# Tuning a minibinder against YtxJ

The target is YtxJ, a redox-active protein of the bacillithiol system, from Haliscomenobacteraceae.

Target sequence, possibly a single domain: MGFLDNIFRQQNADIFPEWKILQTEDQLDALIQDSHAKPVVLFKHSIYCGISARIMHQLEKDWNFNNEELDFYYLDLITFRPISNKIASVTGVVHQSPQVILLQEGQVRYHTSHHMISVTGLREALERA

Starting binder, 80 residues: SPNTFSEATYLEDVEDIIQSNSHLSIPDLGLVLLRLLRDTMLRLKAANPDDPAYLERARKIAVEITARKFAEAAERAAQQ

Predicted structure:
Amino acid sequence: MGFLDNIFRQQNADIFPEWKILQTEDQLDALIQDSHAKPVVLFKHSIYCGISARIMHQLEKDWNFNNEELDFYYLDLITFRPISNKIASVTGVVHQSPQVILLQEGQVRYHTSHHMISVTGLREALERA
Amino acid sequence: SPNTFSEATYLEDVEDIIQSNSHLSIPDLGLVLLRLLRDTMLRLKAANPDDPAYLERARKIAVEITARKFAEAAERAAQQ
């Protein structure tokens, strides 16, 4: 009961105000180009994935990036499956749920999935780039 | 489009859910898959409120995919 309730609590939640929402393929094309000027992170999320709610909550709780450090894009990967597929195709990163991908200069610099997703991991990756 | 039914997309979503929830019991996986089916049909009905034949055809395909992939997942779990 509690586990299934946790999975479904997120179905109509507002997206964290610091995050941008990816909903079109044109946005994806543009953000790849924008990664030449400022780092871009893609976050693929599904309310049907058992750990996604916890991972999203951890990212929100620990969030410490300002809007000058990176652009963060949330993707509802079930609603926008074709965009999720295009990300995998153009980046070469095999799909996972949940998943983050860091783009800089049009290239994947870092990606991770599931329980390894964290603000600390993103910050370390950004500093090594 | 999220407002239309694609058999290929629905299959991908079902497969992704099964893969992403490998630690769930089979009954719990079934409940998650039924939630996807319900949410899909609600979205299609909202976008196509006056087309019951389309909604019924989409529902039949979604039910078939869901039942088949769930049965396959249950069989794999029983063999382990």

The site on the target includes a hydrophobic helix (Phe3, Leu4, Ile7, Phe8), loops bearing Tyr48, Cys49 and Ile78, and a polar patch (Arg81, Asn85, His95, Ser97). The binder meets it mainly with helices 1 and 2. All structures and binding changes here are computed predictions, not experimental observations.

Every mutation is in the binder, and each variant is built from and compared with the current lead, the best design so far.

## 1. Ile17Phe and Asp39Leu

I'd call Ile17Phe with Asp39Leu a heavy loser for predicted binding. In the current lead, Ile17 rests against target Tyr48 and Asp39 hydrogen-bonds to it. Leucine cannot make that bond and phenylalanine may crowd the ring, but the variant has no reliable pose to confirm either idea.

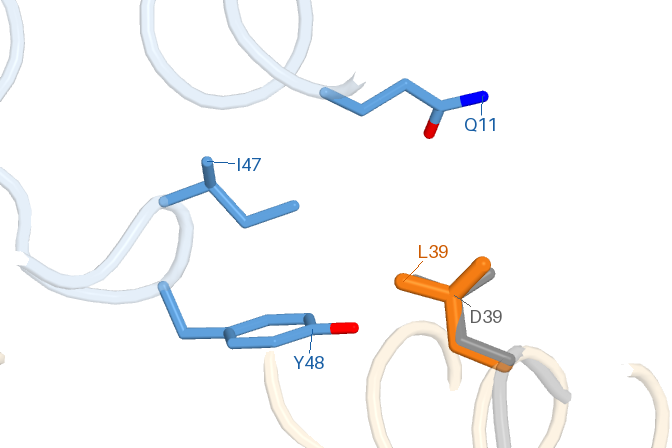
Asp39Leu overlaid on the earlier pose, with the old side chain gray, the new one orange, and target Gln11, Ile47 and Tyr48 blue. Throughout, dashed lines are the polar contacts of just the one model drawn; the text goes by what most predictions agree on, which may be fewer bonds.

## 2. Thr9Asp and Arg35Lys

The modelled grip of the Thr9Asp, Arg35Lys variant tightens. On helix 1, Asp9 keeps threonine's contact with target Arg81 and adds Pro82, and its negative charge plausibly suits the arginine. On helix 2, Lys35 still touches target Phe8 and Tyr48 but also reaches Ile7, hydrogen-bonding to its backbone. Either mutation could be responsible, and both carry forward.

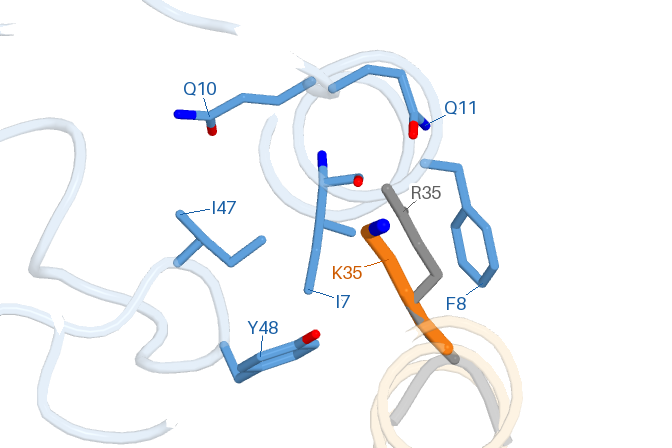
Arg35Lys beside target Ile7, Phe8 and Tyr48.

## 3. Pro2Lys, Ile17Phe and Val32Ile

Pro2Lys, Ile17Phe and Val32Ile are predicted to make the binder far inferior to the current lead. No dependable complex emerges. Previously, Pro2 touched target Phe80, while Ile17 and Val32 both met target Tyr48, where larger side chains may not fit.

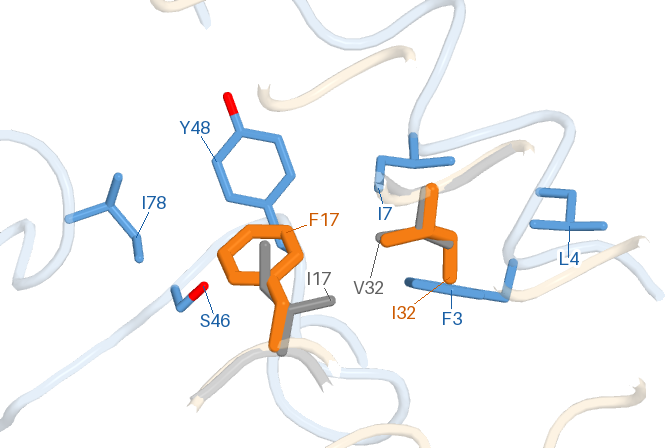
Val32Ile and Ile17Phe overlaid on the earlier pose, near target Phe3, Ile7 and Tyr48.

## 4. Leu24Phe, Asp28Asn and Lys35Phe

Engineered into the current lead, Leu24Phe, Asp28Asn and Lys35Phe greatly loosen predicted binding. The original residues all lie against the target's hydrophobic helix, so aromatic rings might seem suitable. Phenylalanine cannot replace Lys35's hydrogen bond to target Ile7, however. With the variant's placement uncertain, that is only one possible cause.

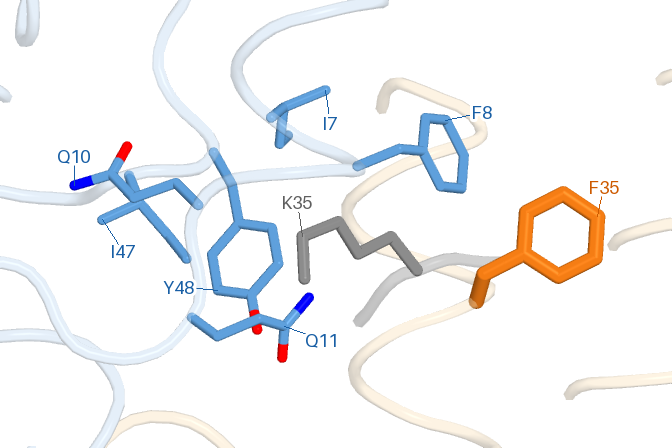
Lys35Phe overlaid on the earlier pose, near target Ile7, Phe8 and Tyr48.

## 5. Asp9Thr, Ile17Trp and Leu36Asn

I'd call Asp9Thr, Ile17Trp and Leu36Asn a big loss for computed binding. Ile17 and Leu36 gave target Tyr48 nonpolar neighbors; tryptophan may be too bulky and asparagine too polar for that role. Thr9 also removes a negative charge near target Arg81. No trustworthy pose separates these effects.

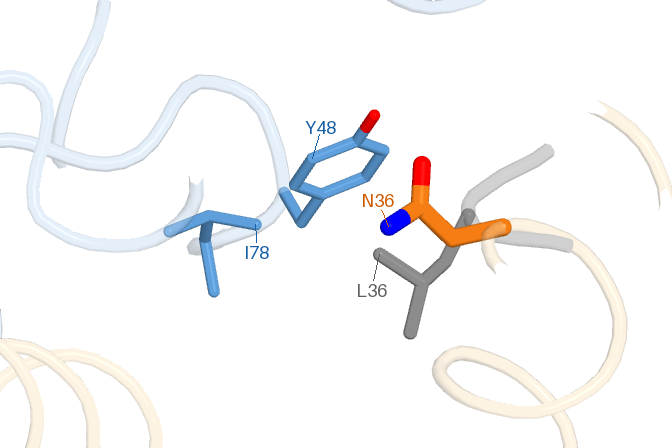
Leu36Asn overlaid on the earlier pose, near target Tyr48 and Ile78.

## 6. Asp9Phe and Lys35Arg

With Asp9Phe and Lys35Arg, the predicted grip neither tightens nor loosens appreciably. Phe9 touches target Arg81 and Pro82 as aspartate did, while Arg35 keeps target Tyr48 but loses Ile7 and Phe8. Both positions may be tolerant, or the effects may cancel. The current lead stays.

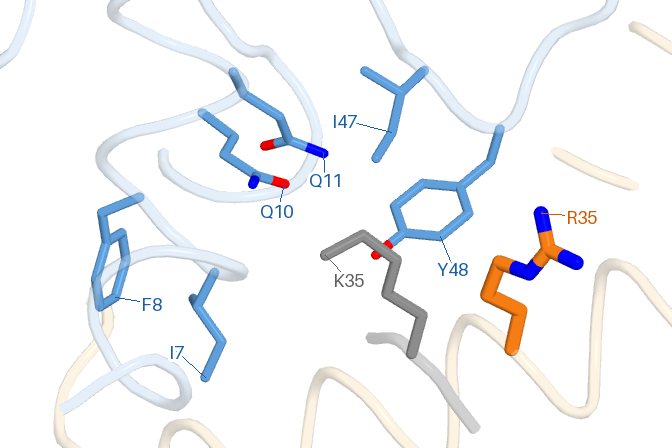
Lys35Arg beside target Ile7, Phe8 and Tyr48.

## 7. Asp13Asn, Leu36Phe and Ile61Glu

In predicted binding, Asp13Asn, Leu36Phe and Ile61Glu make the binder superior to the current lead. Asn13 trades a salt bridge with target Arg81 for hydrogen bonds to that residue and the Ile78 backbone; unlike a carboxylate, an amide can donate as well as accept. Phe36 spans target Tyr48 and Ile78, where leucine reached only Tyr48. Position 61, on helix 3, makes no lasting target contact before or after. The credit cannot be divided, and all three carry forward.

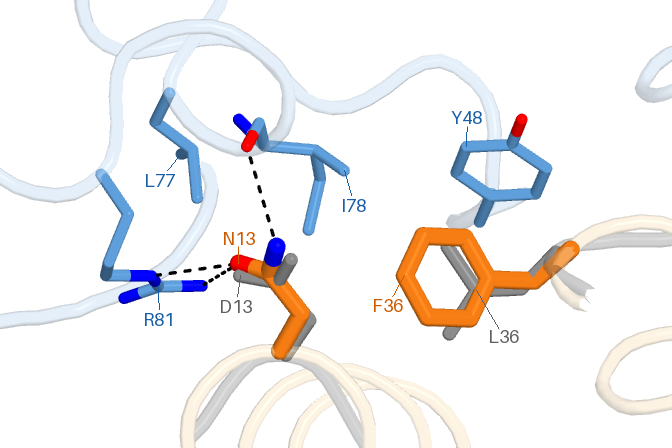
Asp13Asn and Leu36Phe with target Tyr48, Ile78 and Arg81.

## 8. Pro2Asn, Ile17Met and Asp39His

Introduced together, Pro2Asn, Ile17Met and Asp39His sharply weaken modelled binding. Asn2 keeps target Thr79 but loses Phe80, and Met17 retains target Tyr48 and Ile78. His39 still hydrogen-bonds to target Tyr48 but no longer nestles against it, reaching Ile7 and Gln11 instead. These modest shifts do not explain so large a drop.

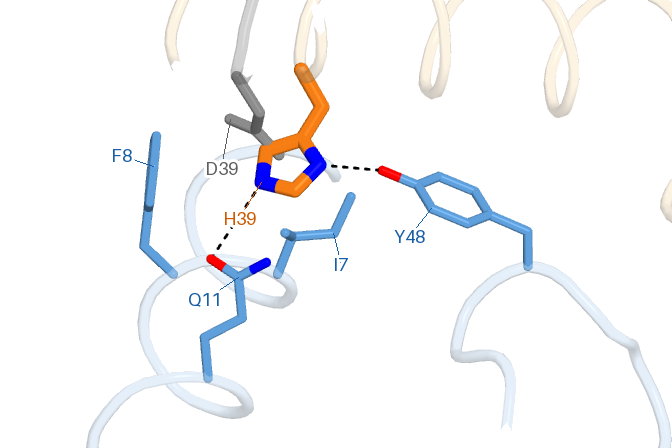
Asp39His with target Ile7, Gln11 and Tyr48.

## 9. Asp16Glu and Asp28Gly

I'd call Asp16Glu with Asp28Gly a predicted loser by a wide margin. The binder cannot be placed reliably. Asp16 had a salt bridge to target Arg81 and a hydrogen bond to His95, while Asp28 only grazed target Leu4. The longer acid might disturb those bonds, or flexible glycine might destabilize helix 2.

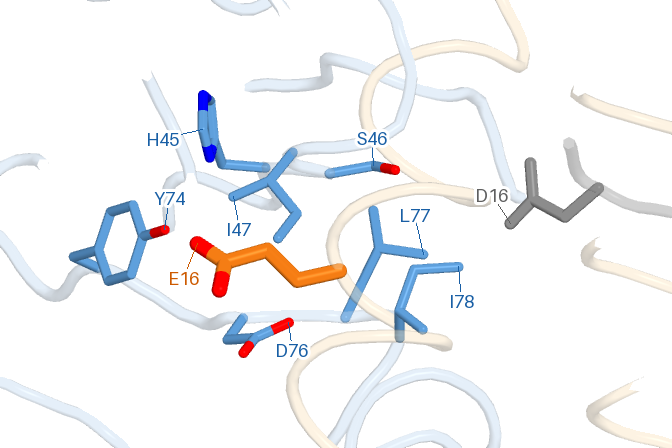
Asp16Glu overlaid on the earlier pose, near target Ser46, Leu77 and Ile78.

## 10. Asp9His, Ile17Leu and Asn21Phe

The computed grip of the Asp9His, Ile17Leu, Asn21Phe variant loosens drastically. Phenylalanine cannot reproduce Asn21's hydrogen bond to the target Tyr48 backbone. Leucine changes the branching that fitted target Tyr48 and Ile78, and histidine removes an acid beside target Arg81. Without a credible pose, all remain suspects.

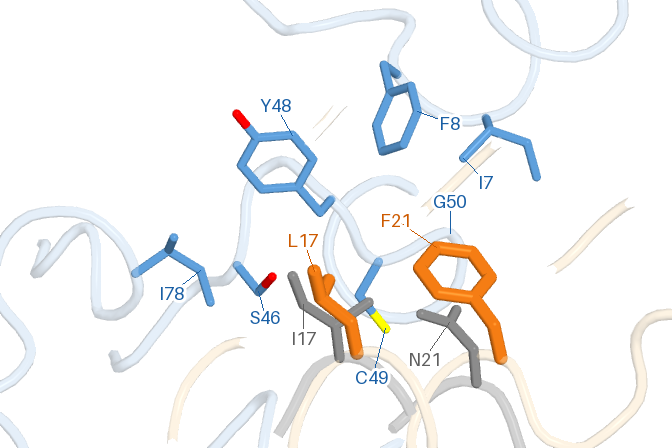
Asn21Phe and Ile17Leu with target Tyr48, Cys49 and Ile78.

## 11. Ser20Lys and Asp28Glu

Ser20Lys and Asp28Glu leave the binder far inferior in expected affinity. Its position on the target becomes uncertain. Small Ser20 sat against target Cys49, where a long, positive lysine may fit poorly, though lengthening Asp28 beside target Leu4 could also matter.

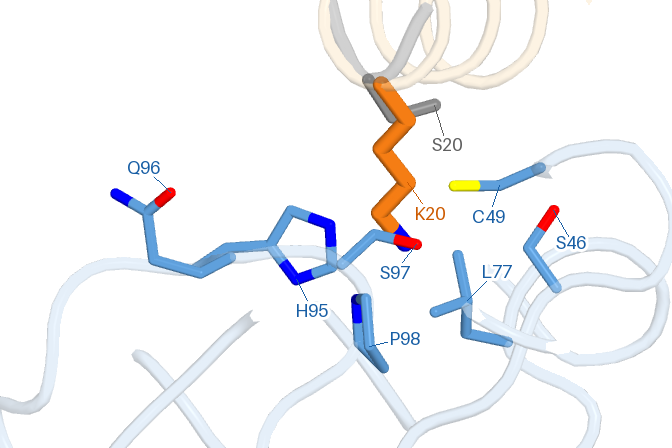
Ser20Lys overlaid on the earlier pose, near target Cys49, His95 and Ser97.

## 12. Asp16Leu and Asp39Thr

Built into the current lead, Asp16Leu and Asp39Thr severely loosen predicted binding. Leucine cannot make Asp16's polar bonds to target Arg81 and His95, and threonine may be too short to bond with target Tyr48 as Asp39 did. Both are inferences, since no convincing complex is found.

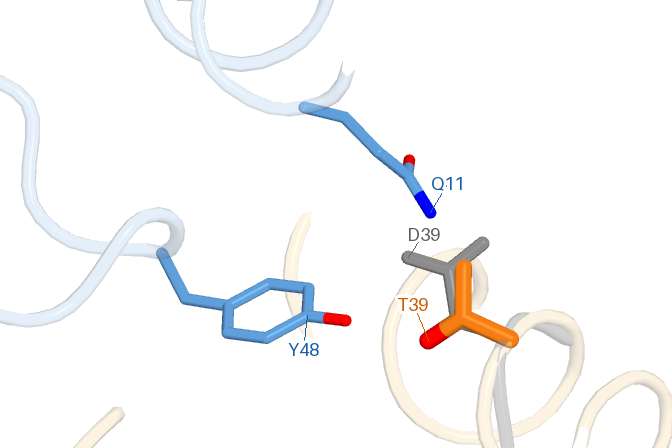
Asp39Thr overlaid on the earlier pose, near target Gln11 and Tyr48.

## 13. Asp16Glu and Ser20Asp

I'd call Asp16Glu with Ser20Asp a winner for predicted binding. Glu16 keeps the bonds to target Arg81 and His95 and, being one carbon longer, also leans on His95 and hydrogen-bonds to Ser97. Asp20 touches target Cys49 as serine did. Both carry forward. Because variant 9 also had Glu16, its loss probably came from Gly28 or from that particular pairing.

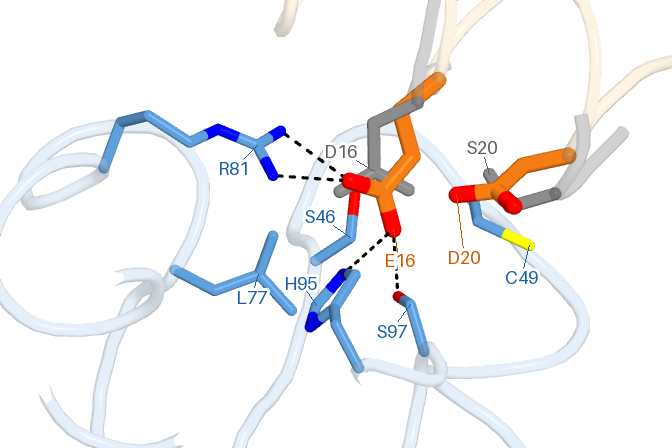
Asp16Glu and Ser20Asp with target Cys49, Arg81, His95 and Ser97.

## 14. Glu12Arg and Leu31Phe

The modelled grip of the Glu12Arg, Leu31Phe variant loosens. Glu12 formed a salt bridge with target Arg81 and a hydrogen bond with Asn85. Arginine loses both and brings two positive charges together, the likely cause. Binder Glu16 also loses its bond to target Ser97, while Phe31 merely brushes target Phe8.

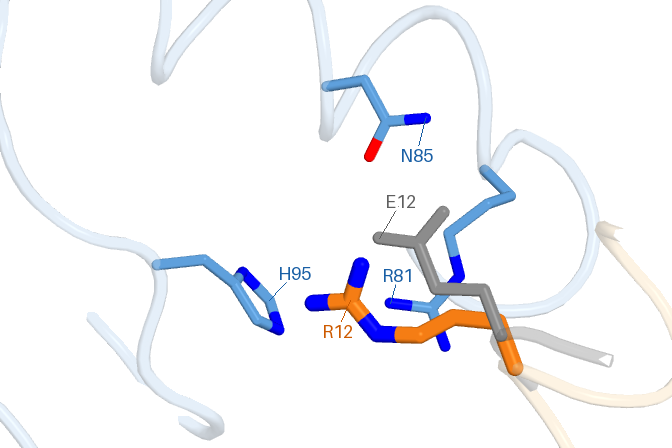
Glu12Arg with target Arg81, Asn85 and His95.

## 15. Asp20Glu and Lys35Pro

Asp20Glu and Lys35Pro are expected to make the binder inferior to the current lead. Glu20 still meets target Cys49, while Pro35 keeps target Ile7 and Phe8 but loses Tyr48. Proline may also strain helix 2, and new contacts elsewhere with target Phe3 and Ile78 do not compensate.

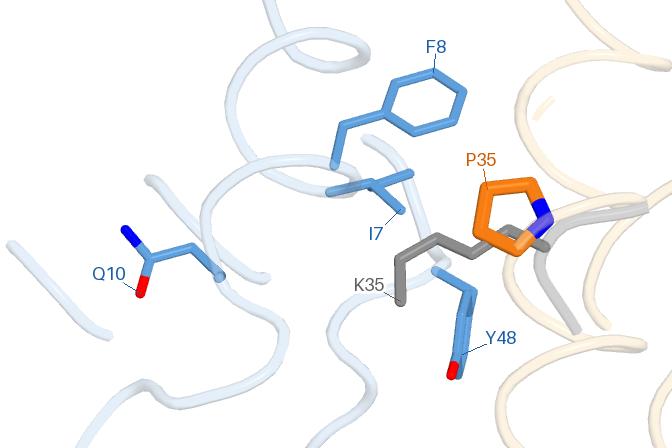
Lys35Pro beside target Ile7, Phe8 and Tyr48.

## 16. Asp20Gln, Asn21Phe and Arg43Asn

Added to the current lead, Asp20Gln, Asn21Phe and Arg43Asn greatly weaken computed binding. Gln20 gains a hydrogen bond to the target Gly50 backbone, while Phe21 swaps asparagine's bond to the Tyr48 backbone for packing against target Ile7, Phe8 and Tyr48. Binder positions 43, 16 and 35 lose target Thr79, Ser97 and Tyr48, respectively. The new contacts apparently cannot replace the old.

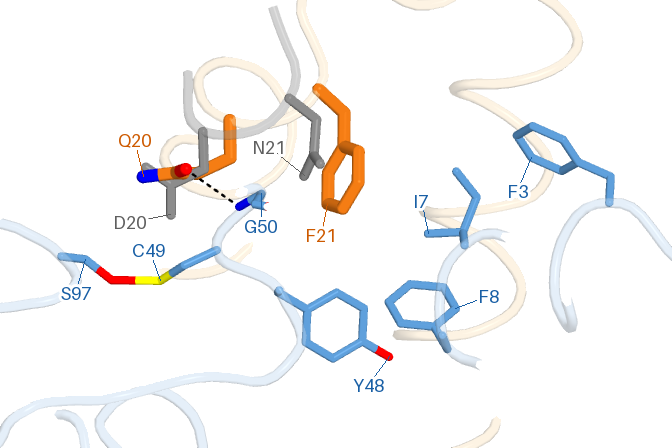
Asn21Phe and Asp20Gln with target Phe8, Tyr48, Cys49 and Gly50.

## 17. Lys35Arg and Lys60Glu

I'd call Lys35Arg with Lys60Glu neutral for predicted binding. Arg35 keeps target Phe8 and exchanges Ile7 and Tyr48 for a hydrogen bond to Gln11, plausibly an even trade. Position 60, on helix 3, has no persistent target contact either way. Neither mutation is kept.

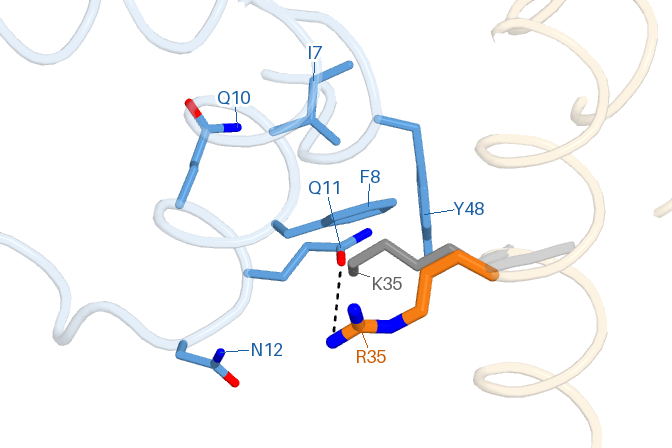
Lys35Arg beside target Phe8, Gln11 and Tyr48.

## 18. Asn3Gly and Glu12Gln

The predicted grip of the Asn3Gly, Glu12Gln variant is essentially unchanged. Gln12 gives up the salt bridge but still touches target Arg81 and hydrogen-bonds to Asn85, and loop position 3 makes no steady contact. Alongside variant 14, this suggests that avoiding a positive charge at 12 matters more than supplying a negative one. The current lead stays.

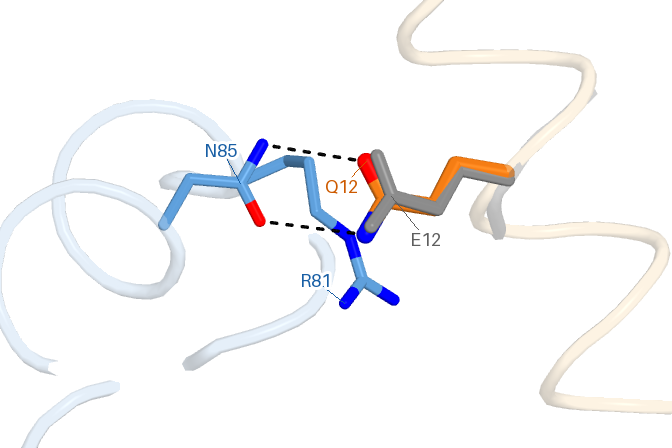
Glu12Gln with target Arg81 and Asn85.

## What YtxJ wants from a binder

The best design is variant 13, predicted to bind far better than the start. It carries Thr9Asp, Asp13Asn, Asp16Glu, Ser20Asp, Arg35Lys, Leu36Phe and Ile61Glu.

Final sequence: SPNTFSEADYLENVEEIIQDNSHLSIPDLGLVLLKFLRDTMLRLKAANPDDPAYLERARKEAVEITARKFAEAAERAAQQ

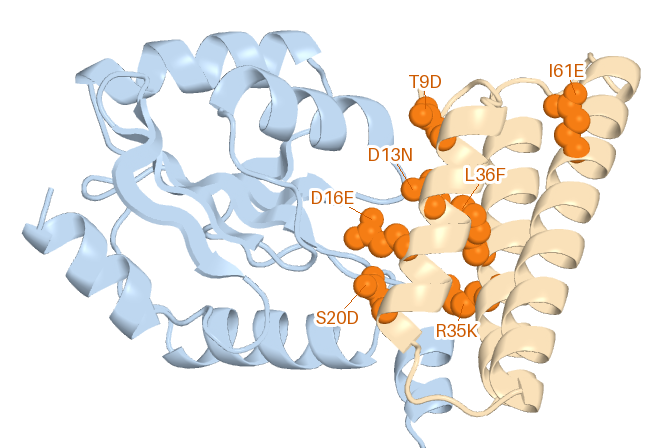
The final complex, with the target pale blue, the binder pale orange and the changed side chains as orange spheres.

The predictions favor a close fit around target Tyr48: nonpolar packing from binder Ile17, Val32 and Phe36, with hydrogen bonds from Asn21 and Asp39. Toward the target's Arg81 patch, they favor acids and amides on helix 1, namely glutamate or glutamine at 12, asparagine at 13 and glutamate at 16. A short aspartate at 20 suits target Cys49, and lysine or arginine at 35 can lie against target Phe8.

They argue against a positive charge at 12 or 20, and against glycine at 28 or proline at 35 in helix 2. Every variant altering Ile17, Asn21, Asp28 or Asp39 is predicted to bind far worse, so those residues are best preserved, although none was changed alone.